# Reshaping a minibinder for a DUF5318 family protein

The target was a DUF5318 family protein from Actinomadura: MWSRRLIVEYGLARRAALAELQSGHLTMADACDAHPYLLRAAKYHGEPTDERCPVCRRERLTHVTYVYGDELGRYAGRVKTTDELAEMAHEYGEFRVYVVEVCQSCAWNHLTVSYVLGHGEHPAASGDEPR

The starting binder had 69 residues: NIAKELMRLIESGSGRGANKLFQLLIAFPDFLNAAEDDEDDDEDDEEFEEFMEEFMEEFKEAMKEFFKQ

The predicted pose of the binder on its target:
């Protein structure tokens, strides 16, 4: 697995959102508002986790992983599995990864982490070696 | 363009606004010309207009959260 770069962790924001939901400063409609596209991605391409949904506590959370980057072309915005990320890190010099947790029952959703992957190498064109 | 601006904001912010902007990123219709995805059929024009209205409202709210002190 390649080194993750420019890691952003959303755990503090997640904890704050849950606290505001508990205090009534954030509504259920505002917190459990996963877009239909995200719910479909979770259903068909999501990766299961052992963590229960912090809101409904009825279902385990699903992780959905999105990739973006100029080098990705038409694949930008696609959903990928963890195994596919490793292969992409061989193929592309740089791209961004966003991991989102989703509850398929109540539609809770939150970013967990984002980071950069890629091999970081762009071999220069080799000229002739005149010697 | 709007997708790159959303990504920059999502990467720079760790508050609640970043989560809202990420949902906009995945729901943005012209970016989601993921009609090249093999999942879905195209949607009716009425659904497109609803997405655009919802996008604009959520975008305004997310930007307000990012500019709060």

The site centered on target strands carrying Tyr66, Tyr68, Tyr98, Val100 and Leu111. Around this hydrophobic patch lay the target's Arg96, Asp70, Asn109 and a loop containing Asp33 and His35. The binder met it with its first two helices.

All structures and binding effects here are computed estimates that only experiments could confirm. Each candidate was made from the best design so far and compared with it, and every change was to the binder.

## The hydrophobic patch and its rim

The first candidate changed isoleucine 26 to threonine, glutamate 39 to isoleucine and aspartate 40 to tyrosine. It was predicted to bind more weakly and was dropped. Ile26, in helix 2, had rested against target Leu38 and Tyr66, while the two loop residues had no lasting partner. A smaller, polar threonine may suit that greasy spot poorly, but no reliable bound structure emerged to show it.

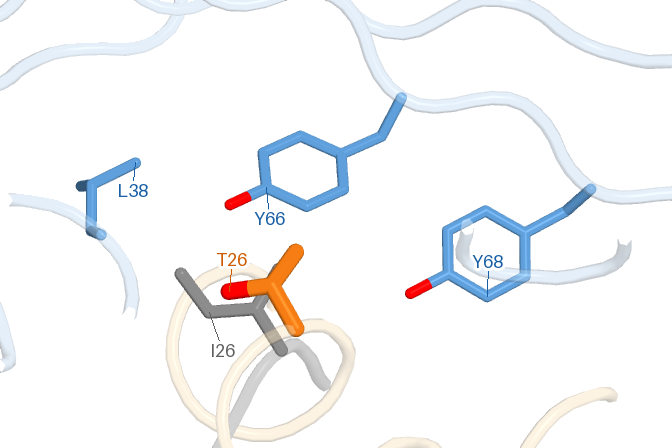
Isoleucine 26 (gray) to threonine (orange), with target Leu38, Tyr66 and Tyr68 in blue. These views use one predicted model apiece and draw its polar contacts as dashes; only those that persist from model to model count as bonds in the text.

Next came glutamate 11 to aspartate, alanine 18 to leucine and glutamine 23 to leucine. Predicted affinity decreased, so the starting design stayed. Glu11, in helix 1, had formed a salt bridge with target Arg96. Gln23, in helix 2, had hydrogen-bonded to target Asn109 and the backbone of Asp33 and His35, which a leucine side chain cannot do. The new complex was too uncertain to single out a cause.

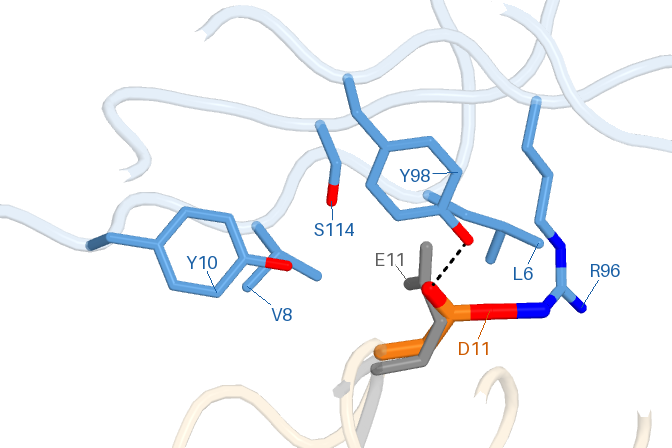
Glutamate 11 to aspartate, with target Arg96, Tyr98 and Ser114.

Changing proline 29 to serine and glutamate 53 to lysine was predicted to be advantageous, and both were kept. Pro29 had made no stable contact, whereas Ser29 lay against target Tyr68 and hydrogen-bonded to it. Binder Asp30 also gained contact with target Tyr37, and binder Asn19 a hydrogen bond to target Asn109. Position 53, in helix 3, stayed unengaged, so serine seemed the likelier contributor, perhaps also by relaxing helix 2.

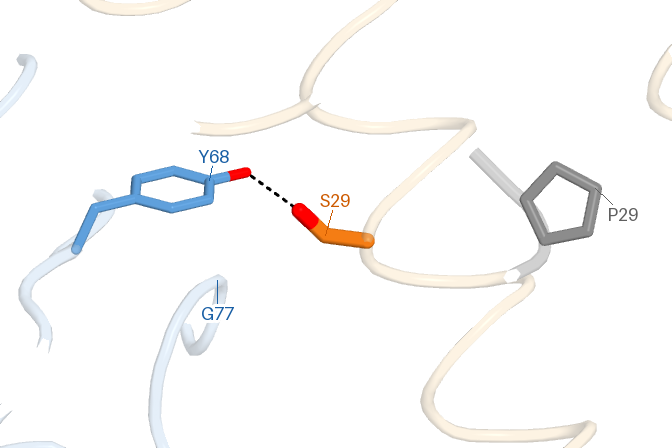
Proline 29 to serine, with the old binder laid onto the new pose beside target Tyr68 and Gly77.

## Charged and polar contacts

Lysine 4 to alanine, glutamate 11 to arginine and alanine 18 to lysine came out far behind in the prediction and were discarded. Lys4 had paired with target Asp70, and Glu11 with target Arg96. Removing both pairs and setting a positive charge beside that arginine plausibly explained why the binder found no definite placement.

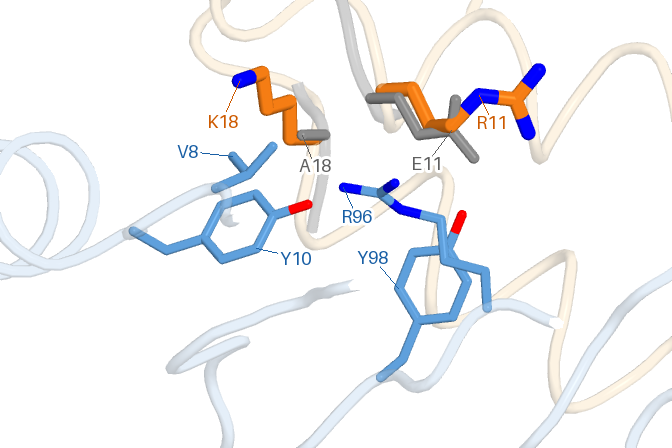
Glutamate 11 to arginine and alanine 18 to lysine, with target Tyr10, Arg96 and Tyr98.

Another candidate combined glutamate 11 to leucine, glycine 15 to asparagine and leucine 25 to tyrosine. By the model, it was much less likely to bind, and it was set aside. Leucine could not replace Glu11's salt bridge or its hydrogen bond to target Tyr98. Larger residues might also have crowded target Ala13, near the binder's loop glycine, and target Tyr68, beneath Leu25, though the geometry remained unresolved.

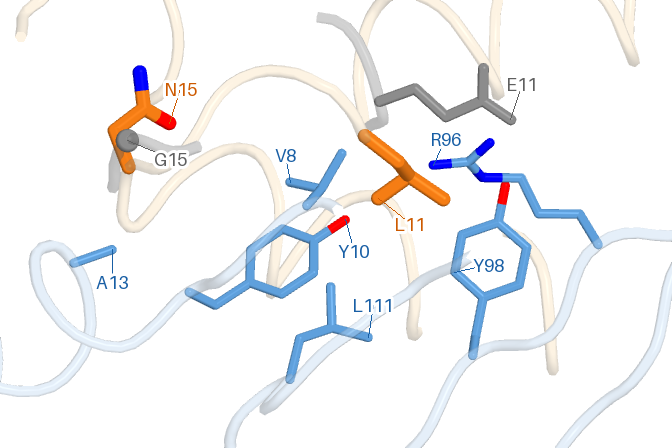
Glutamate 11 to leucine and glycine 15 to asparagine, with target Ala13, Arg96 and Tyr98.

With glutamate 11 to phenylalanine, alanine 18 to arginine and isoleucine 26 to valine, predicted affinity fell sharply, and none was retained. No dependable complex was obtained. Target Arg96 again lost its acidic partner, while the new arginine may have been too bulky where Ala18 had grazed target Tyr10 and Leu111. Valine offered target Tyr66 less surface.

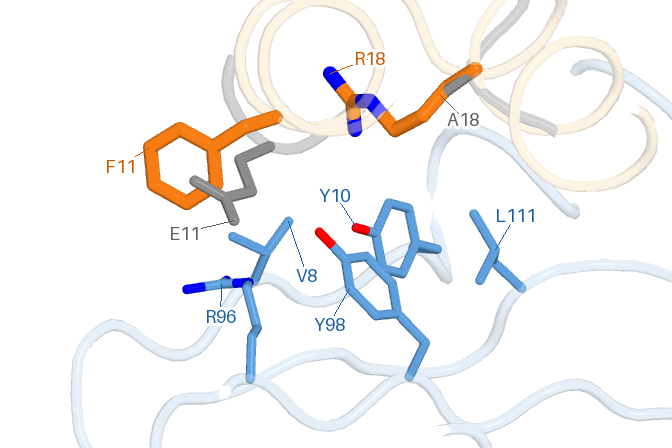
Glutamate 11 to phenylalanine and alanine 18 to arginine, with target Tyr10, Arg96 and Leu111.

Methionine 7 to phenylalanine, asparagine 19 to leucine, glutamine 23 to arginine and aspartate 30 to tyrosine were together predicted to be very damaging, and were dropped. Met7 and Asp30 of the binder had touched target Tyr68 and Tyr37, respectively. Asn19 and Gln23 had hydrogen-bonded to target Asn109 and nearby backbone. Such bonds demand precise reach, so their disruption was a reasonable suspect, although the binder could not be placed with confidence.

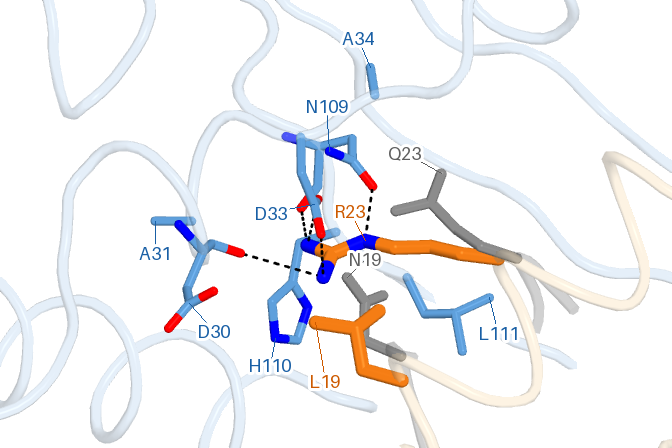
Glutamine 23 to arginine and asparagine 19 to leucine, with target Asp33, Asn109, His110 and Leu111.

A candidate carrying lysine 4 to phenylalanine, methionine 7 to proline, glutamate 11 to aspartate and glutamine 23 to glutamate was predicted to bind far more weakly and went no further. Without a trustworthy structure, chemistry offered only suggestions: proline could distort helix 1, phenylalanine could not pair with target Asp70, and Glu23 might repel target Asp33.

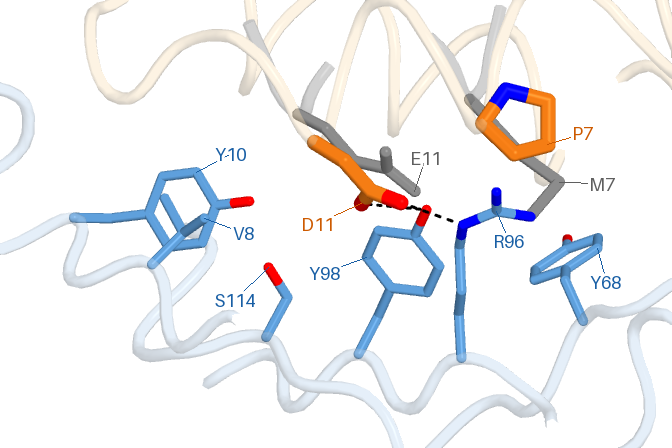
Glutamate 11 to aspartate and methionine 7 to proline, with target Tyr68, Arg96 and Tyr98.

Glutamate 11 to aspartate, alanine 27 to glutamate and aspartate 37 to glutamate came out ahead in the prediction and were carried forward. The shorter Asp11 kept the salt bridge to target Arg96 and the hydrogen bond to target Tyr98, and now also pressed against that ring. Glu27 touched target His35 as alanine had, and Glu37 had no regular partner. The earlier setbacks involving Asp11 therefore probably reflected its companion changes.

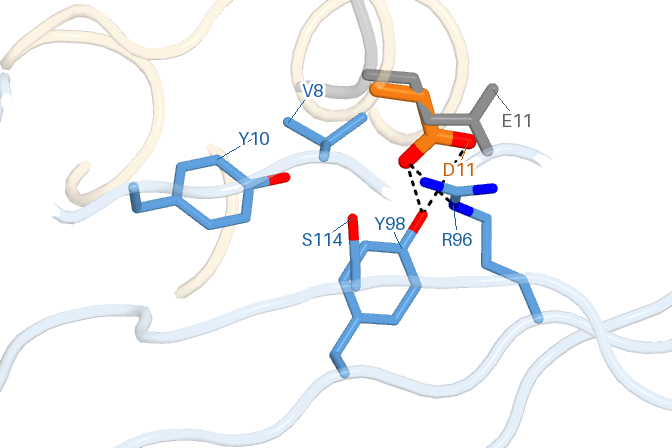
Glutamate 11 to aspartate, with target Tyr10, Arg96 and Tyr98.

The next candidate changed aspartate 11 to glutamate, leucine 25 to valine, aspartate 30 to tyrosine and glutamate 36 to phenylalanine. Predicted affinity decreased greatly, and it was discarded. Glu11 still paired with target Arg96 but no longer engaged Tyr98, and binder Ile10 lost its backbone hydrogen bond to target Tyr10. Val25 and Tyr30 kept their predecessors' partners, while Phe36 found none. Helix 1 may have shifted, though no single change could be blamed.

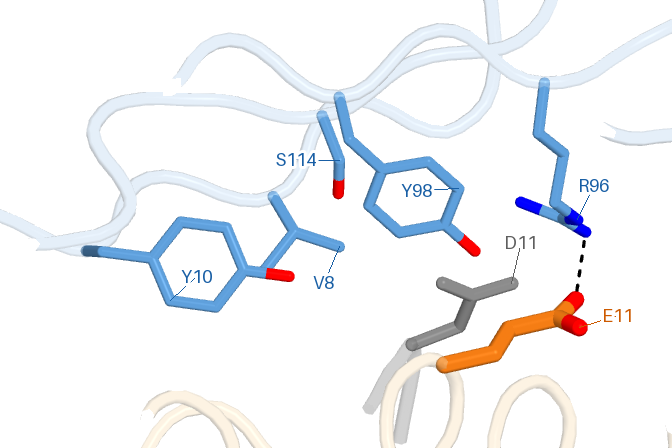
Aspartate 11 to glutamate, with target Tyr10, Arg96 and Tyr98.

## Along the second helix

With asparagine 19 to threonine, glutamine 23 to asparagine and aspartate 41 to glycine, the binder was predicted to bind more tightly and became the best design so far. Thr19 kept the hydrogen bond to the backbone of target Leu111 and nestled against Asn109 and His110. Asn23 gave up target Asp33 but still bonded to His35 and Asn109. Gly41, in a loop, stayed unengaged. Binder Arg16 now reached the backbone of target Asp30 and Ala31, suggesting that shorter side chains let the helix settle closer.

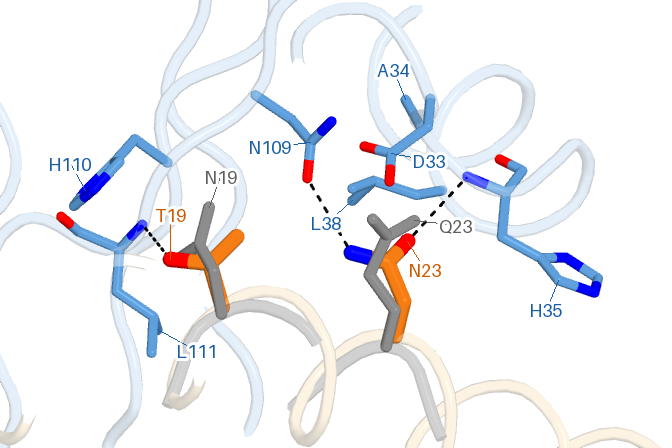
Glutamine 23 to asparagine and asparagine 19 to threonine, with target His35, Asn109, His110 and Leu111.

Phenylalanine 22 to methionine, asparagine 33 to isoleucine, aspartate 40 to glycine and glutamate 54 to glycine followed. Predicted affinity increased, and all four were adopted. Flexible Met22 still met target Tyr66, Tyr98 and Leu111, though no longer Val100. Where Asn33 had only skimmed the surface, Ile33 lay against target Gly77 and Arg78, and binder Glu37 gained a salt bridge to that arginine. The glycines made no lasting contact, so the extended interface seemed a likely reason.

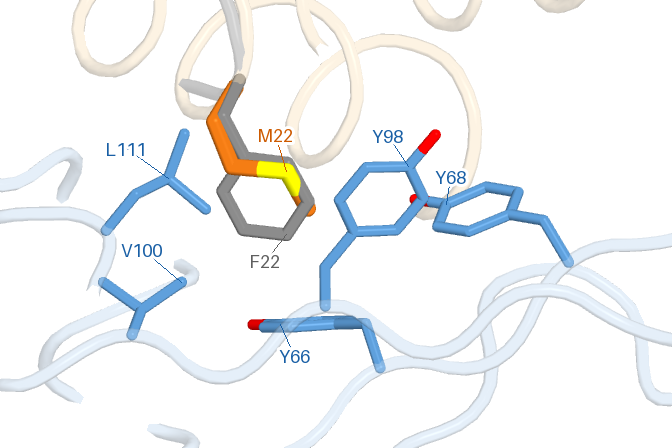
Phenylalanine 22 to methionine, with target Tyr66, Tyr98, Val100 and Leu111.

## Around target Tyr68, Tyr37 and Ala31

Alanine 3 to isoleucine, serine 14 to lysine and alanine 34 to aspartate left predicted affinity about the same and were not kept. None of the old residues had held the target steadily. Ile3 now reached target Tyr68 and Asp34 brushed target Tyr37, while Lys14 stayed free. These peripheral contacts apparently added little.

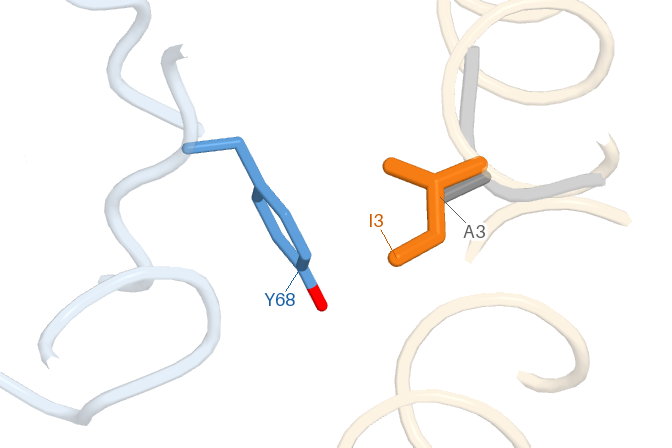
Alanine 3 to isoleucine, with target Tyr68.

Pairing alanine 34 to aspartate with phenylalanine 59 to leucine was predicted to be tolerated, with no gain, so the best design so far stood. Asp34 again grazed target Tyr37, and position 59, in helix 3, stayed outside the interface. Binder Arg16 exchanged its contacts with target Ala31 and Asp33 for one with Leu26, suggesting some freedom in how it lay.

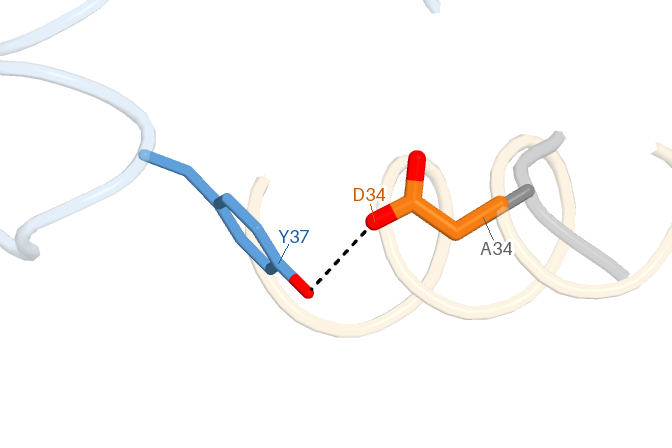
Alanine 34 to aspartate, with target Tyr37.

Changing arginine 16 to alanine and asparagine 23 to serine made binding far less likely, by the model, and both were rejected. Arg16 had bonded to the backbone of target Asp30, Ala31 and Asn109 and paired with Asp33, all beyond alanine's means. Serine may have been too short to bridge target His35 and Asn109 as Asn23 had. No convincing complex emerged, and the two effects could not be separated.

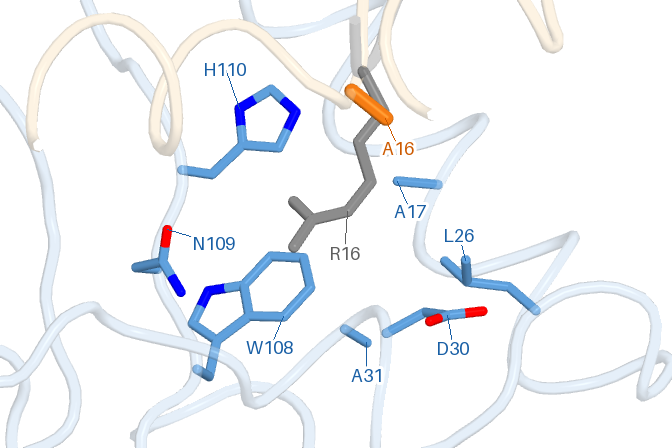
Arginine 16 to alanine, with target Asp30, Ala31 and Asn109.

Alanine 3 to isoleucine with leucine 21 to phenylalanine came out about level in the prediction and was not adopted. Ile3 again met target Tyr68, while neither residue at position 21 engaged the target. An added hydrophobic contact did not by itself ensure tighter predicted binding.

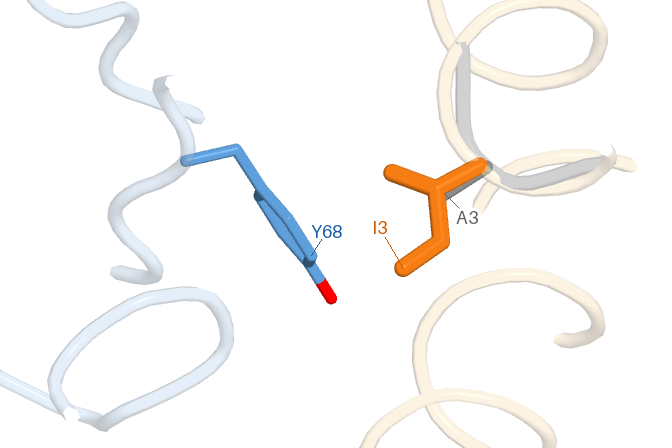
Alanine 3 to isoleucine, beside target Tyr68.

Serine 29 to alanine and aspartate 30 to serine gave a candidate predicted to bind more weakly, which was dropped. Ala29 still touched target Tyr68 but lacked the hydroxyl to bond with it, and Ser30 remained against target Tyr37. Binder Arg16 also lost its packing against target Ala31 and its bond to the Asn109 backbone. The missing hydrogen bonds may have accounted for the decline.

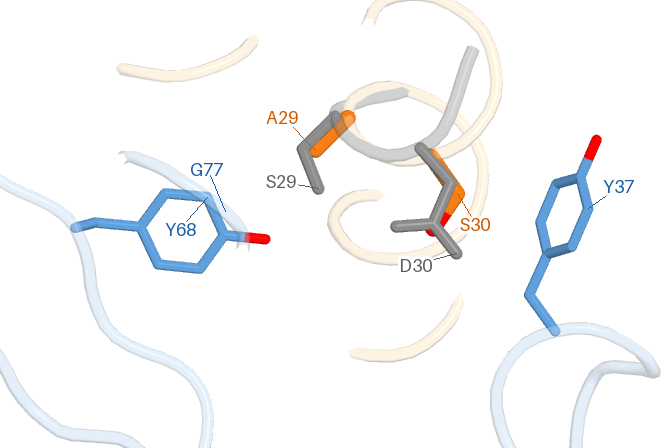
Serine 29 to alanine and aspartate 30 to serine, with target Tyr37, Tyr68 and Gly77.

## The whole interface

The best design overall was the candidate that introduced Met22 and Ile33, predicted to bind far more tightly than the start. It also carried the changes to Asp11, Thr19, Asn23, Glu27, Ser29, Glu37, Gly40, Gly41, Lys53 and Gly54.

Its sequence was: NIAKELMRLIDSGSGRGATKLMNLLIEFSDFLIAAEEDEGGDEDDEEFEEFMKGFMEEFKEAMKEFFKQ

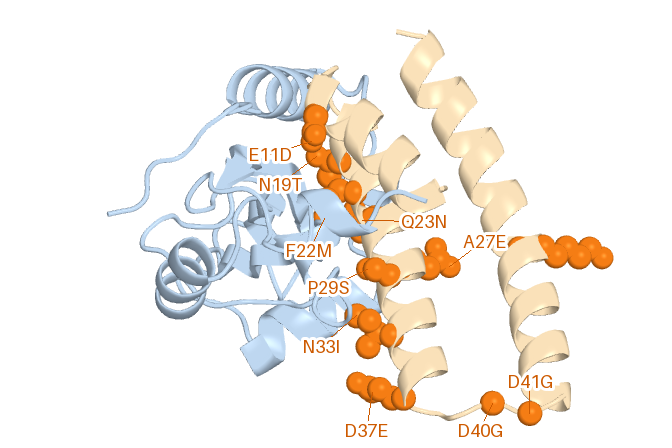
The final complex, with the target pale blue, the binder pale orange and side chains that differ from the start as orange spheres.

The predictions favored hydrophobic side chains at binder positions 7, 10, 22, 25 and 26, covering the target's tyrosine-rich strands. Around them, they favored complementary charges: binder Lys4 against target Asp70, Asp11 against target Arg96, Arg16 and Lys20 against target Asp33, and Glu37 against target Arg78. Compact hydrogen-bonding residues suited binder positions 19, 23 and 29, and Ile33 extended the packing along helix 2.

The predictions argued against removing the acid at binder position 11, trimming Arg16, enlarging Ala18, placing proline in the contacting helices or giving up the hydrogen bonds at 19, 23 and 29. Because every candidate combined changes, these preferences remained inferences, best supported where several candidates agreed.